User: The target is a bacterial type II toxin-antitoxin system RelE/ParE family toxin.

Target sequence: MPKADPNQRPTAAKHKARRRSYRIELKPSAERDLAGLERRDLLRVARKIDGLADDPRPAGAEKLSGEDDLWRIRAGDFRIIYTIRDDVLLVLVVRVGHRREVYRKR

Starting nanobody, numbered sequentially along the chain: QVQLQESGGGLVQPGGSLRLSCAASGFRIRFHDMYWVRQAPEKGLEWVSTIRLLQGDTYYKDSVKGRFTVSRDNAKNTLYLQMNSLKPEDAAQYYCATTKYLGGEWKDYRGQGTQVTVSS

Structure prediction before any mutation:
């Protein structure tokens, strides 16, 4: 089975069709976090996540200190916690949470 | 545990229409990029369409744009491909697919496929 390559798609940015985009994966924890969001918040968060495929280190993204190479970016009142694997062009979203809440396990 | 099962193929005349379905289990398709690919004996596997995770933006191979529409029903966990104005060159085994990064490599998942035959 060939790998799906979104850079083969004719889009508004098709002059950059050979540029590599990152694939987005969600950990089960992030899937659960997203499933709990109201539609408006989900839309805002989803747009931010989708944008990471084209630029995993956008303006406003912060690398978290310490272990695991975690990154954080805001989407309204929410924050998105993710990792970047440049060697395999992967963005792995770990958690999505409200800015004022402490993360819950799982 | 990931399973994909395609259906809806068949024999149609040129210009006809078919709607393919792909029932997914073991994961929620809303949270993954989903693809339609096809295989004819002379061409190997060929990318046809993508629907992106979450927002569901859609993308198409040039030769099917305007004729094919990918969509999904998240409640039924089912992916669809509406194929209109079918041409002999569209005849192929059609697969729905996704990829996941596991164990340090990309792994592909697809179903058994469903055959589309276009008779002239």
């Amino acid at each position: 089975m060939p790998k799906a390559d979104p850079n083969q798609r004719p889009t508004a940015a098709k002059h950059k069709a050979r540029r590599r985009s990152y694939r987005i994966e969600l950990k089960p924890s992030a899937e659960r976090d997203l499933a709990g969001l109201e539609r408006r918040d989900l839309l805002r968060v989803a747009r931010k996540i989708d944008g990471l495929a084209d630029d995993p280190r956008p303006a406003g993204a912060e690398k978290l200190s310490g272990e695991d190479d975690l990154w954080r970016i805001r989407a309204g009142d929410f924050r998105i916690i993710y990792t970047i694997r440049d060697d395999v062009l992967l963005v792995l979203v770990v958690r999505v949470g409200h800015r004022r809440e402490v993360y819950r396990k799982r | 545990q990931v399973q994909l099962q395609e259906s809806g193929g068949g024999l149609v005349q040129p210009g006809g229409s078919l709607r393919l379905s792909c029932a997914a289990s073991g994961f929620r398709i809303r949270f993954h990029d989903m693809y339609w690919v096809r295989q004819a004996p002379e061409k190997g596997l060929e990318w046809v369409s993508t629907i992106r995770l979450l927002q569901g933006d859609t993308y198409y191979k040039d030769s099917v744009k305007g004729r094919f529409t990918v969509s999904r029903d998240n409640a039924k966990n089912t992916l669809y491909l509406q194929m209109n104005s079918l041409k002999p060159e569209d005849a192929a085994q059609y697969y729905c697919a996704t990829t996941k990064y596991l164990g340090g490599e990309w792994k592909d998942y697809r179903g058994q496929g469903t055959q589309v035959t276009v008779s002239s």

Model: Every structure here, and every gain, loss or tie, is computed rather than measured.

User: What does R30M/Y101I do to the binder in the first trial?

Model: It ranks worse than the start, which remains the parent, the design that each new edit builds on. In the binder's CDR3, Tyr101 rests against target Val88 and Leu90, whereas Ile101 finds no lasting partner. In CDR1, Arg30 only grazes target Leu42, while Met30 lies against target Ile24 and Leu26 in a different binding pose. Losing the aromatic ring may be the cost, but the two edits are not separated here.

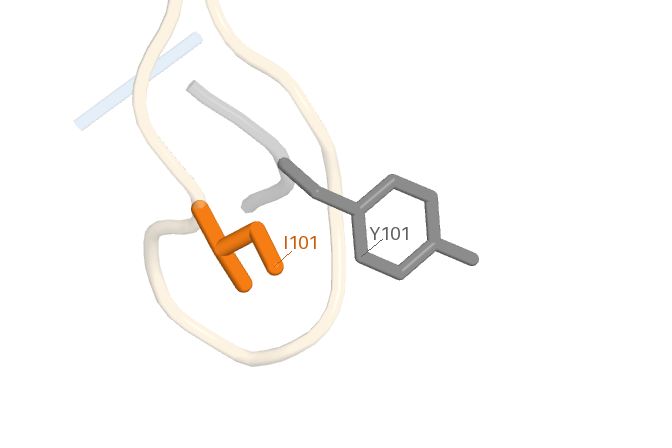
Y101I, with the old binder laid onto the new pose, the old side chain gray and the new one orange; target residues, otherwise blue, are too distant to be drawn. These views use one predicted model apiece and draw its polar contacts as dashes; the text follows the consensus of the predictions, so the two can differ.

User: What about F31K?

Model: F31K is expected to be a much weaker binder. The parent's Phe31, in CDR1, packs against target Leu26, Glu31 and Leu34, and with lysine there the binder cannot be placed reliably. The two leucines probably need a broad nonpolar partner, which a flexible, charged side chain fails to supply even with a glutamate nearby.

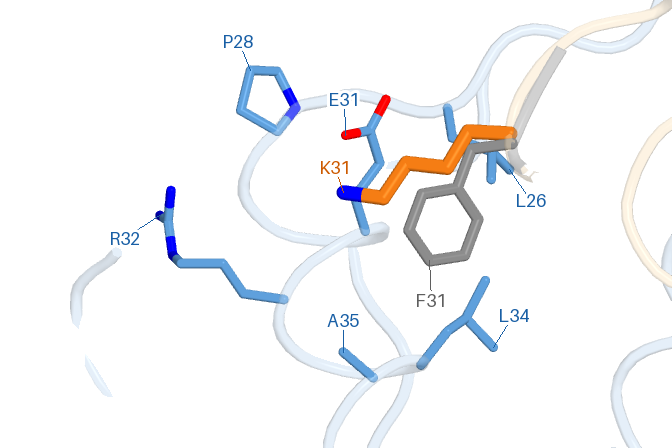
F31K laid onto the parent's pose, with target Leu26, Glu31, Leu34 and Ala35.

User: How does L54N/D108S fare?

Model: It underperforms badly in silico. Binder Leu54, in CDR2, normally sits among the target's helical residues Leu34, Ala46 and Ile49, and Asp108, in CDR3, touches target Met1. The variant has no dependable pose. Putting a polar amide into that hydrophobic patch is a plausible cause, though the serine may contribute.

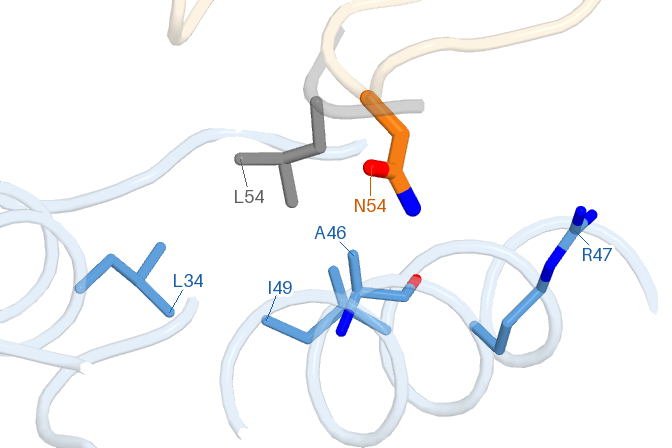
L54N laid onto the parent's pose, with target Leu34, Ala46, Arg47 and Ile49.

User: And D108T?

Model: D108T ranks better and becomes the parent. The pose shifts, but both the old and new side chains lie against target Met1. Threonine has a methyl group and no charge, which may make it a better neighbor for methionine.

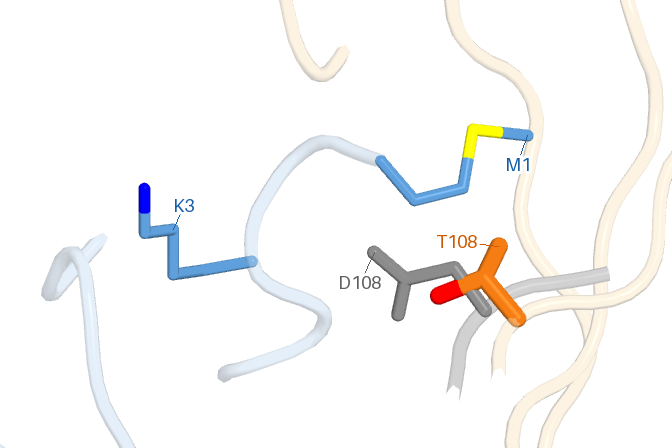
D108T beside target Met1 and Lys3.

User: What happens with F31M/Q55S?

Model: This pair is expected to be a weaker binder and is dropped. Binder Met31 keeps the contacts with target Leu26 and Glu31 but loses Leu34. In CDR2, Gln55 lies against target Ala46, whereas Ser55 hydrogen-bonds to target Asp50. As the pose moves, binder Trp47 meets target Asp5 and binder Trp106 bonds to the backbone of target Val88. These gains apparently do not repay the lost packing, though neither edit can be blamed alone.

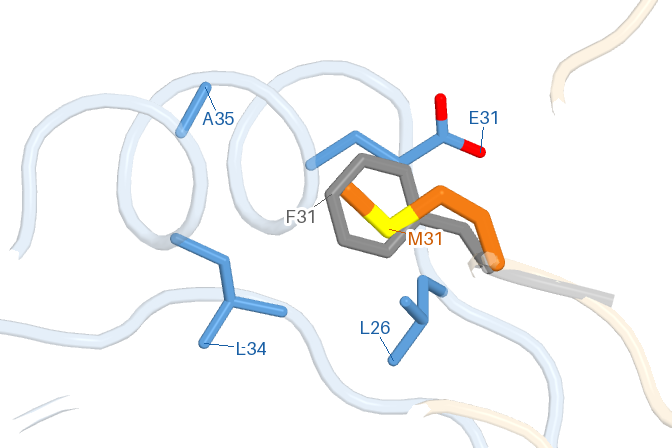
F31M with target Leu26, Glu31, Leu34 and Ala35.

User: What does D57N/T99I do?

Model: It outperforms the parent in silico, and both edits are carried forward. Binder Asp57 holds a negative charge near target Asp50, and Asn57 replaces that likely repulsion with a hydrogen bond. Binder Thr99 hardly reaches target Arg23 and Glu25, while the larger Ile99 packs against that arginine in an adjusted pose. Either change, or both, could account for the gain.

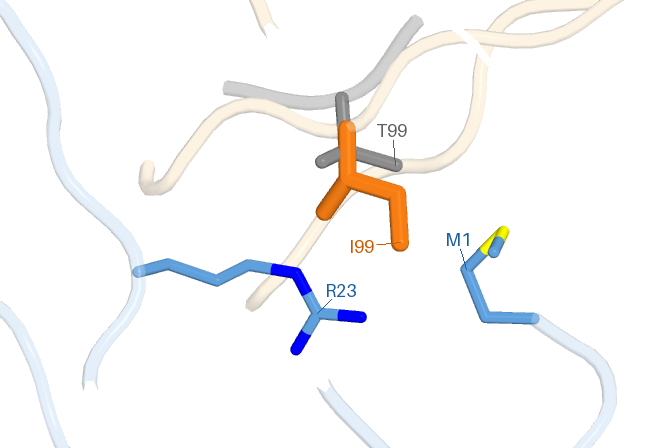
T99I beside target Met1 and Arg23.

User: How about Y101K?

Model: Y101K ranks far worse. The parent's Tyr101 makes a backbone hydrogen bond to target Glu25 and covers target Val88 and Leu90, while the lysine variant has no reliable placement. Lysine could make the same backbone bond, so the ring's cover of those nonpolar residues is probably what matters.

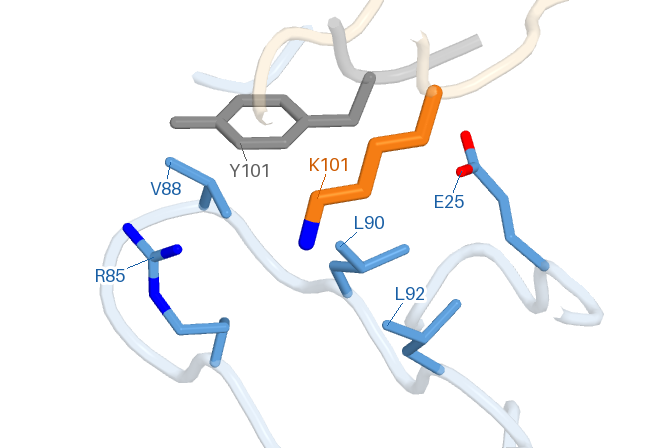
Y101K laid onto the parent's pose, with target Glu25, Arg85, Val88 and Leu90.

User: What comes of Q55P?

Model: The result is expected to be a much weaker binder. Binder Gln55 lies along target Ala46 and Arg47, but proline reaches only Ala46. The pose moves, and binder Leu53 loses target Leu26. Proline restricts the backbone and has no amide hydrogen, so it may distort CDR2 and displace its neighbors.

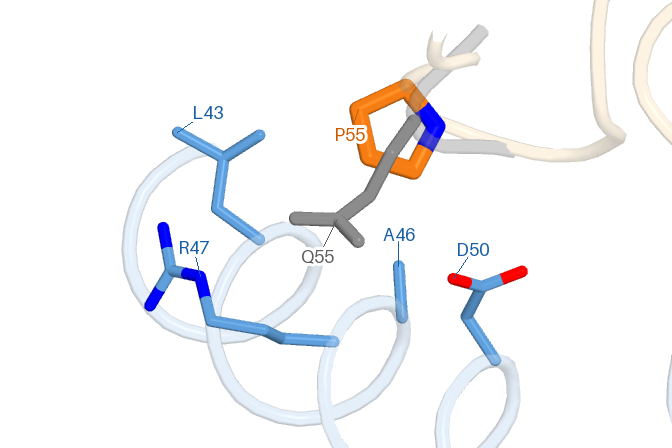
Q55P with target Leu43, Ala46, Arg47 and Asp50.

User: And Y35F?

Model: Y35F ranks about level with the parent, so tyrosine stays. Binder Tyr35 hydrogen-bonds to target Arg23, which phenylalanine, lacking the hydroxyl, only brushes. That bond seems to add little.

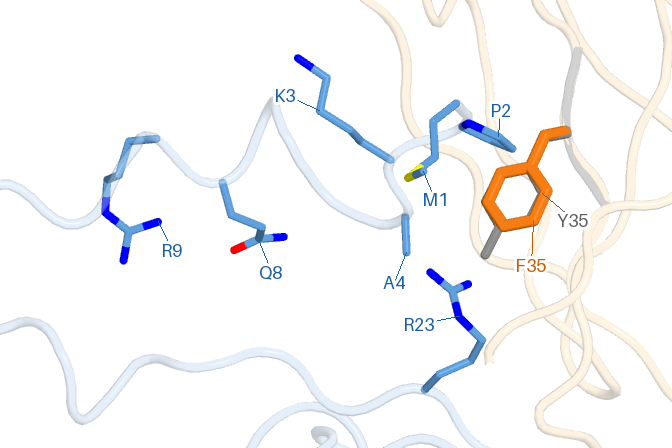
Y35F with target Met1, Pro2, Arg9 and Arg23.

User: What does R30L change?

Model: R30L performs much like the parent in silico and is not kept. Binder Arg30 has only a glancing contact with target Leu42, and Leu30 has no consistent one. At the rim of the interface, a hydrophobic side chain presumably has little to bury itself against.

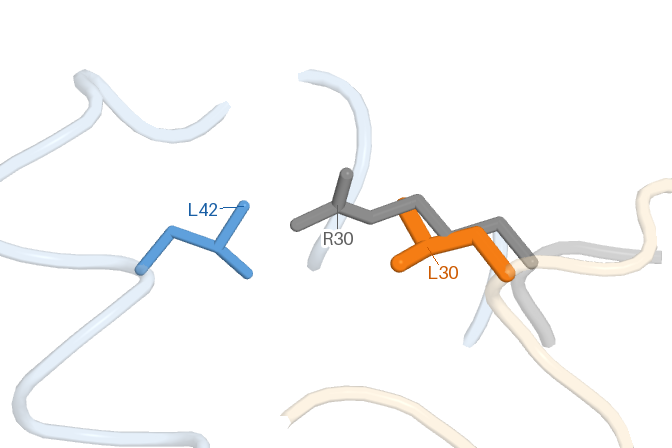
R30L near target Leu42.

User: How does L53N do?

Model: It underperforms by a wide margin in silico. Binder Leu53 packs against Ile24 and Leu26 on a target strand, and asparagine scarcely engages them. In the shifted pose, binder Arg52 loses its salt bridge to target Asp50, although binder Gln55 gains a hydrogen bond to Asp50 and binder Tyr35 gains one to the backbone of target Pro6. The new polar contacts appear to be a poor substitute for hydrophobic packing on the strand.

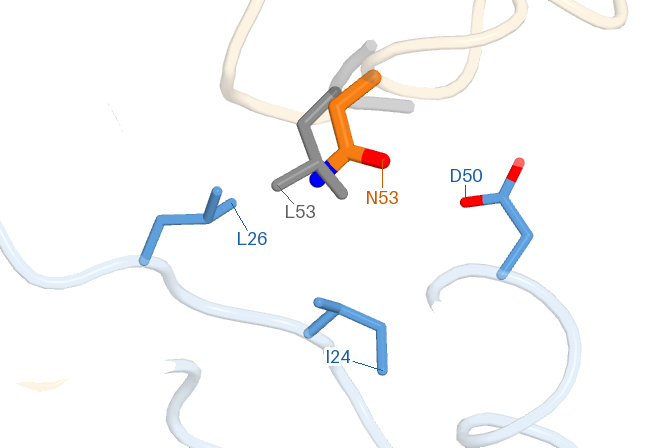
L53N with target Ile24, Leu26 and Asp50.

User: What about I99E?

Model: I99E ranks far worse. Binder Glu99 forms a salt bridge with target Arg23, where isoleucine simply packs, but the pose moves and binder Tyr35 loses its bond to that arginine. Y35F suggests that this bond is dispensable, so the contacts do not explain the size of the drop. One possibility is that stripping water from the carboxylate costs more than the salt bridge returns.

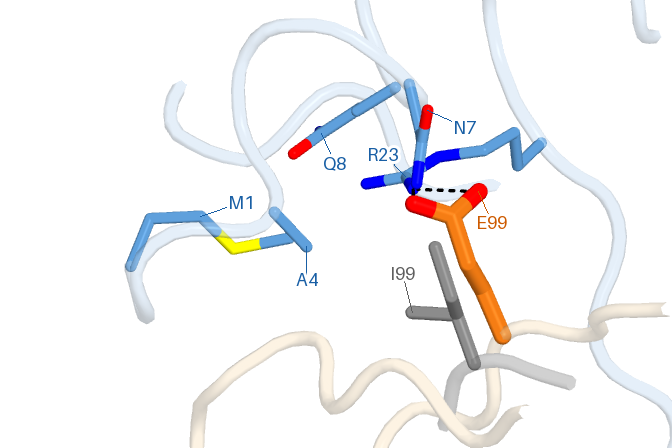
I99E with target Met1, Ala4, Asn7, Gln8 and Arg23.

User: And Q55L?

Model: Q55L is expected to be a stronger binder and becomes the parent. With a shift in pose, binder Leu55 retains glutamine's contacts with target Ala46 and Arg47 and adds Asp50. Leucine probably suits this helix face by covering the alanine and the carbon portions of the charged side chains, without proline's backbone restriction.

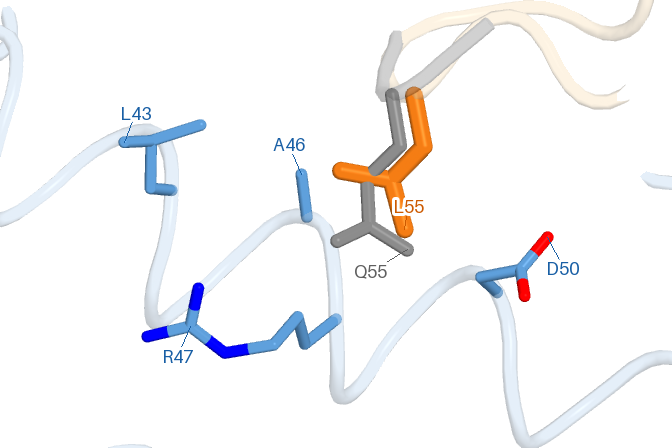
Q55L with target Leu43, Ala46, Arg47 and Asp50.

User: What happens with R52N?

Model: The ranking is essentially unchanged, and the parent keeps arginine. Binder Arg52 forms a salt bridge with target Asp50, whereas Asn52 hydrogen-bonds to target Arg20 as the binder repositions. Either the bridge is worth little or the new bond compensates for it.

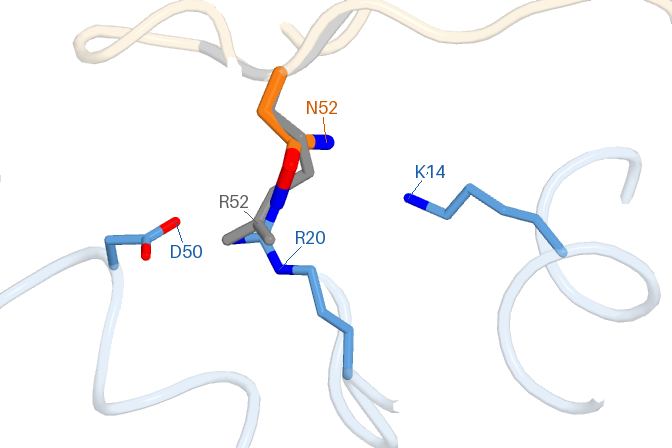
R52N, with the old binder laid onto the new pose, near target Lys14, Arg20 and Asp50.

User: How does W106E fare?

Model: It roughly ties with the parent in silico and is not adopted. Binder Trp106 spans target Arg23, Val88 and Leu90, while Glu106 makes a salt bridge with Arg23. The pose adjusts, binder Tyr101 gains a hydrogen bond to target Arg85, and binder Tyr35 loses its bond to Arg23. Polar gains seem to balance lost packing here, unlike at binder position 99, where glutamate pairs with the same arginine.

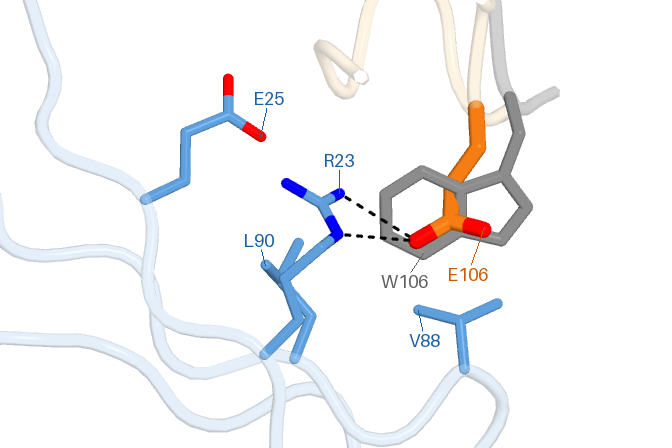
W106E with target Arg23, Glu25, Val88 and Leu90.

User: What does F31Y do?

Model: F31Y ranks about the same, so phenylalanine remains. Both rings lie against target Leu26, Glu31 and Leu34, though only phenylalanine also contacts target Ala35. Together with the lysine and methionine trials, this suggests that the aromatic ring is the useful feature.

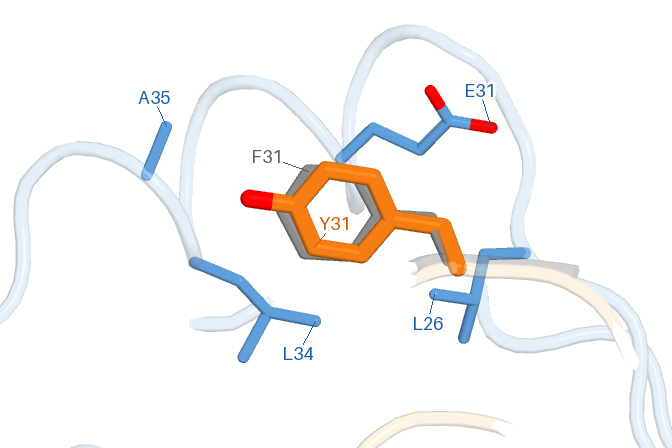
F31Y with target Leu26, Glu31, Leu34 and Ala35.

User: What about L55E/K100N?

Model: This variant is expected to be a far weaker binder. Binder Glu55 loses leucine's hold on target Ala46, Arg47 and Asp50. Binder Lys100 only skims target Glu25, while Asn100 hydrogen-bonds to target Arg47 in a shifted pose. Binder His32 also loses its bond to target Glu31, and binder Tyr101 and Trp106 part from target Leu90 and Val88, respectively. Repulsion between Glu55 and the target's Asp50 could drive this, but the edits are not tested separately.

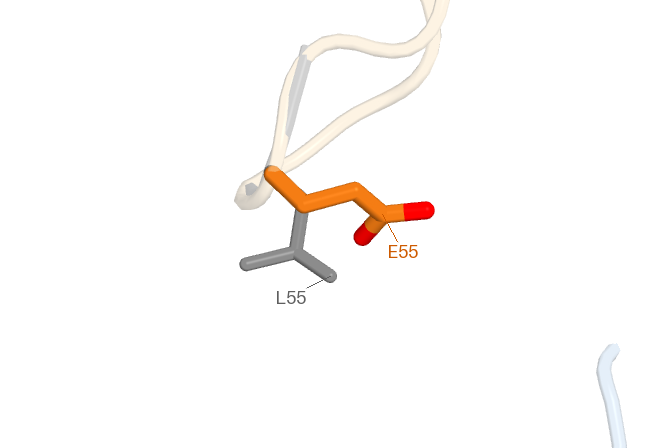
L55E, with the old binder laid onto the new pose and no target residue near enough to be drawn.

User: And R30M alone?

Model: R30M ranks on a par with the parent, which is retained. Like arginine, binder Met30 only grazes target Leu42. The pose shifts, bringing binder Tyr35 against target Arg9 and taking binder Trp106 off target Val88 and Leu90. The tie points toward Y101I as the harmful edit in the first trial, although the parent differs.

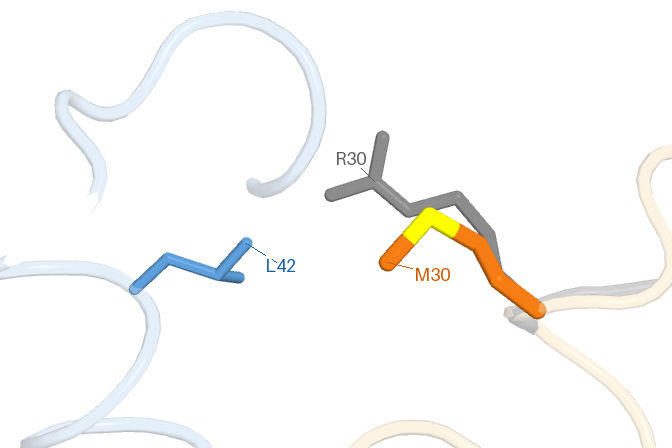
R30M near target Leu42.

User: Which design is best overall?

Model: The design carrying Q55L/D57N/T99I/D108T. It ranks far better than the start, and its interface is predicted with confidence.

Final sequence: QVQLQESGGGLVQPGGSLRLSCAASGFRIRFHDMYWVRQAPEKGLEWVSTIRLLLGNTYYKDSVKGRFTVSRDNAKNTLYLQMNSLKPEDAAQYYCATIKYLGGEWKTYRGQGTQVTVSS

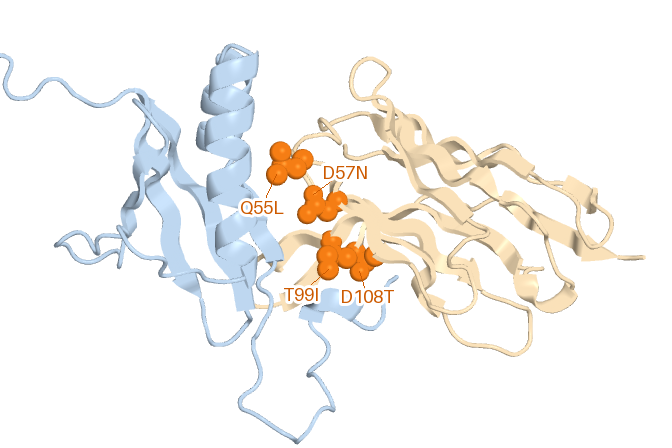
The whole final complex, with the target pale blue, the binder pale orange and the side chains that differ from the start as orange spheres.

User: What does this target want from a binder?

Model: The predictions favor a largely hydrophobic interface shared among the binder's loops. In CDR1, that means phenylalanine or tyrosine at 31, against target Leu26, Glu31 and Leu34. In CDR2, it means leucines at 53, 54 and 55, covering the target's strand at Ile24 and Leu26 and its helices around Leu34, Ala46 and Ile49. In CDR3, it means tyrosine at 101, over target Val88 and Leu90.

Around that core, they favor uncharged side chains: binder Thr108 beside target Met1 and, supported as a pair, binder Asn57 and Ile99, the latter against target Arg23. Binder positions 30, 35, 52 and 106 tolerate the single edits tried, without benefit.

The predictions disfavor lysine at binder positions 31 and 101, asparagine at 53, proline at 55 and glutamate at 99. Paired edits also cast doubt on asparagine at 54 and on acidic side chains at 55 or 57, near target Asp50. In these models, giving up packing for a hydrogen bond or salt bridge at best breaks even.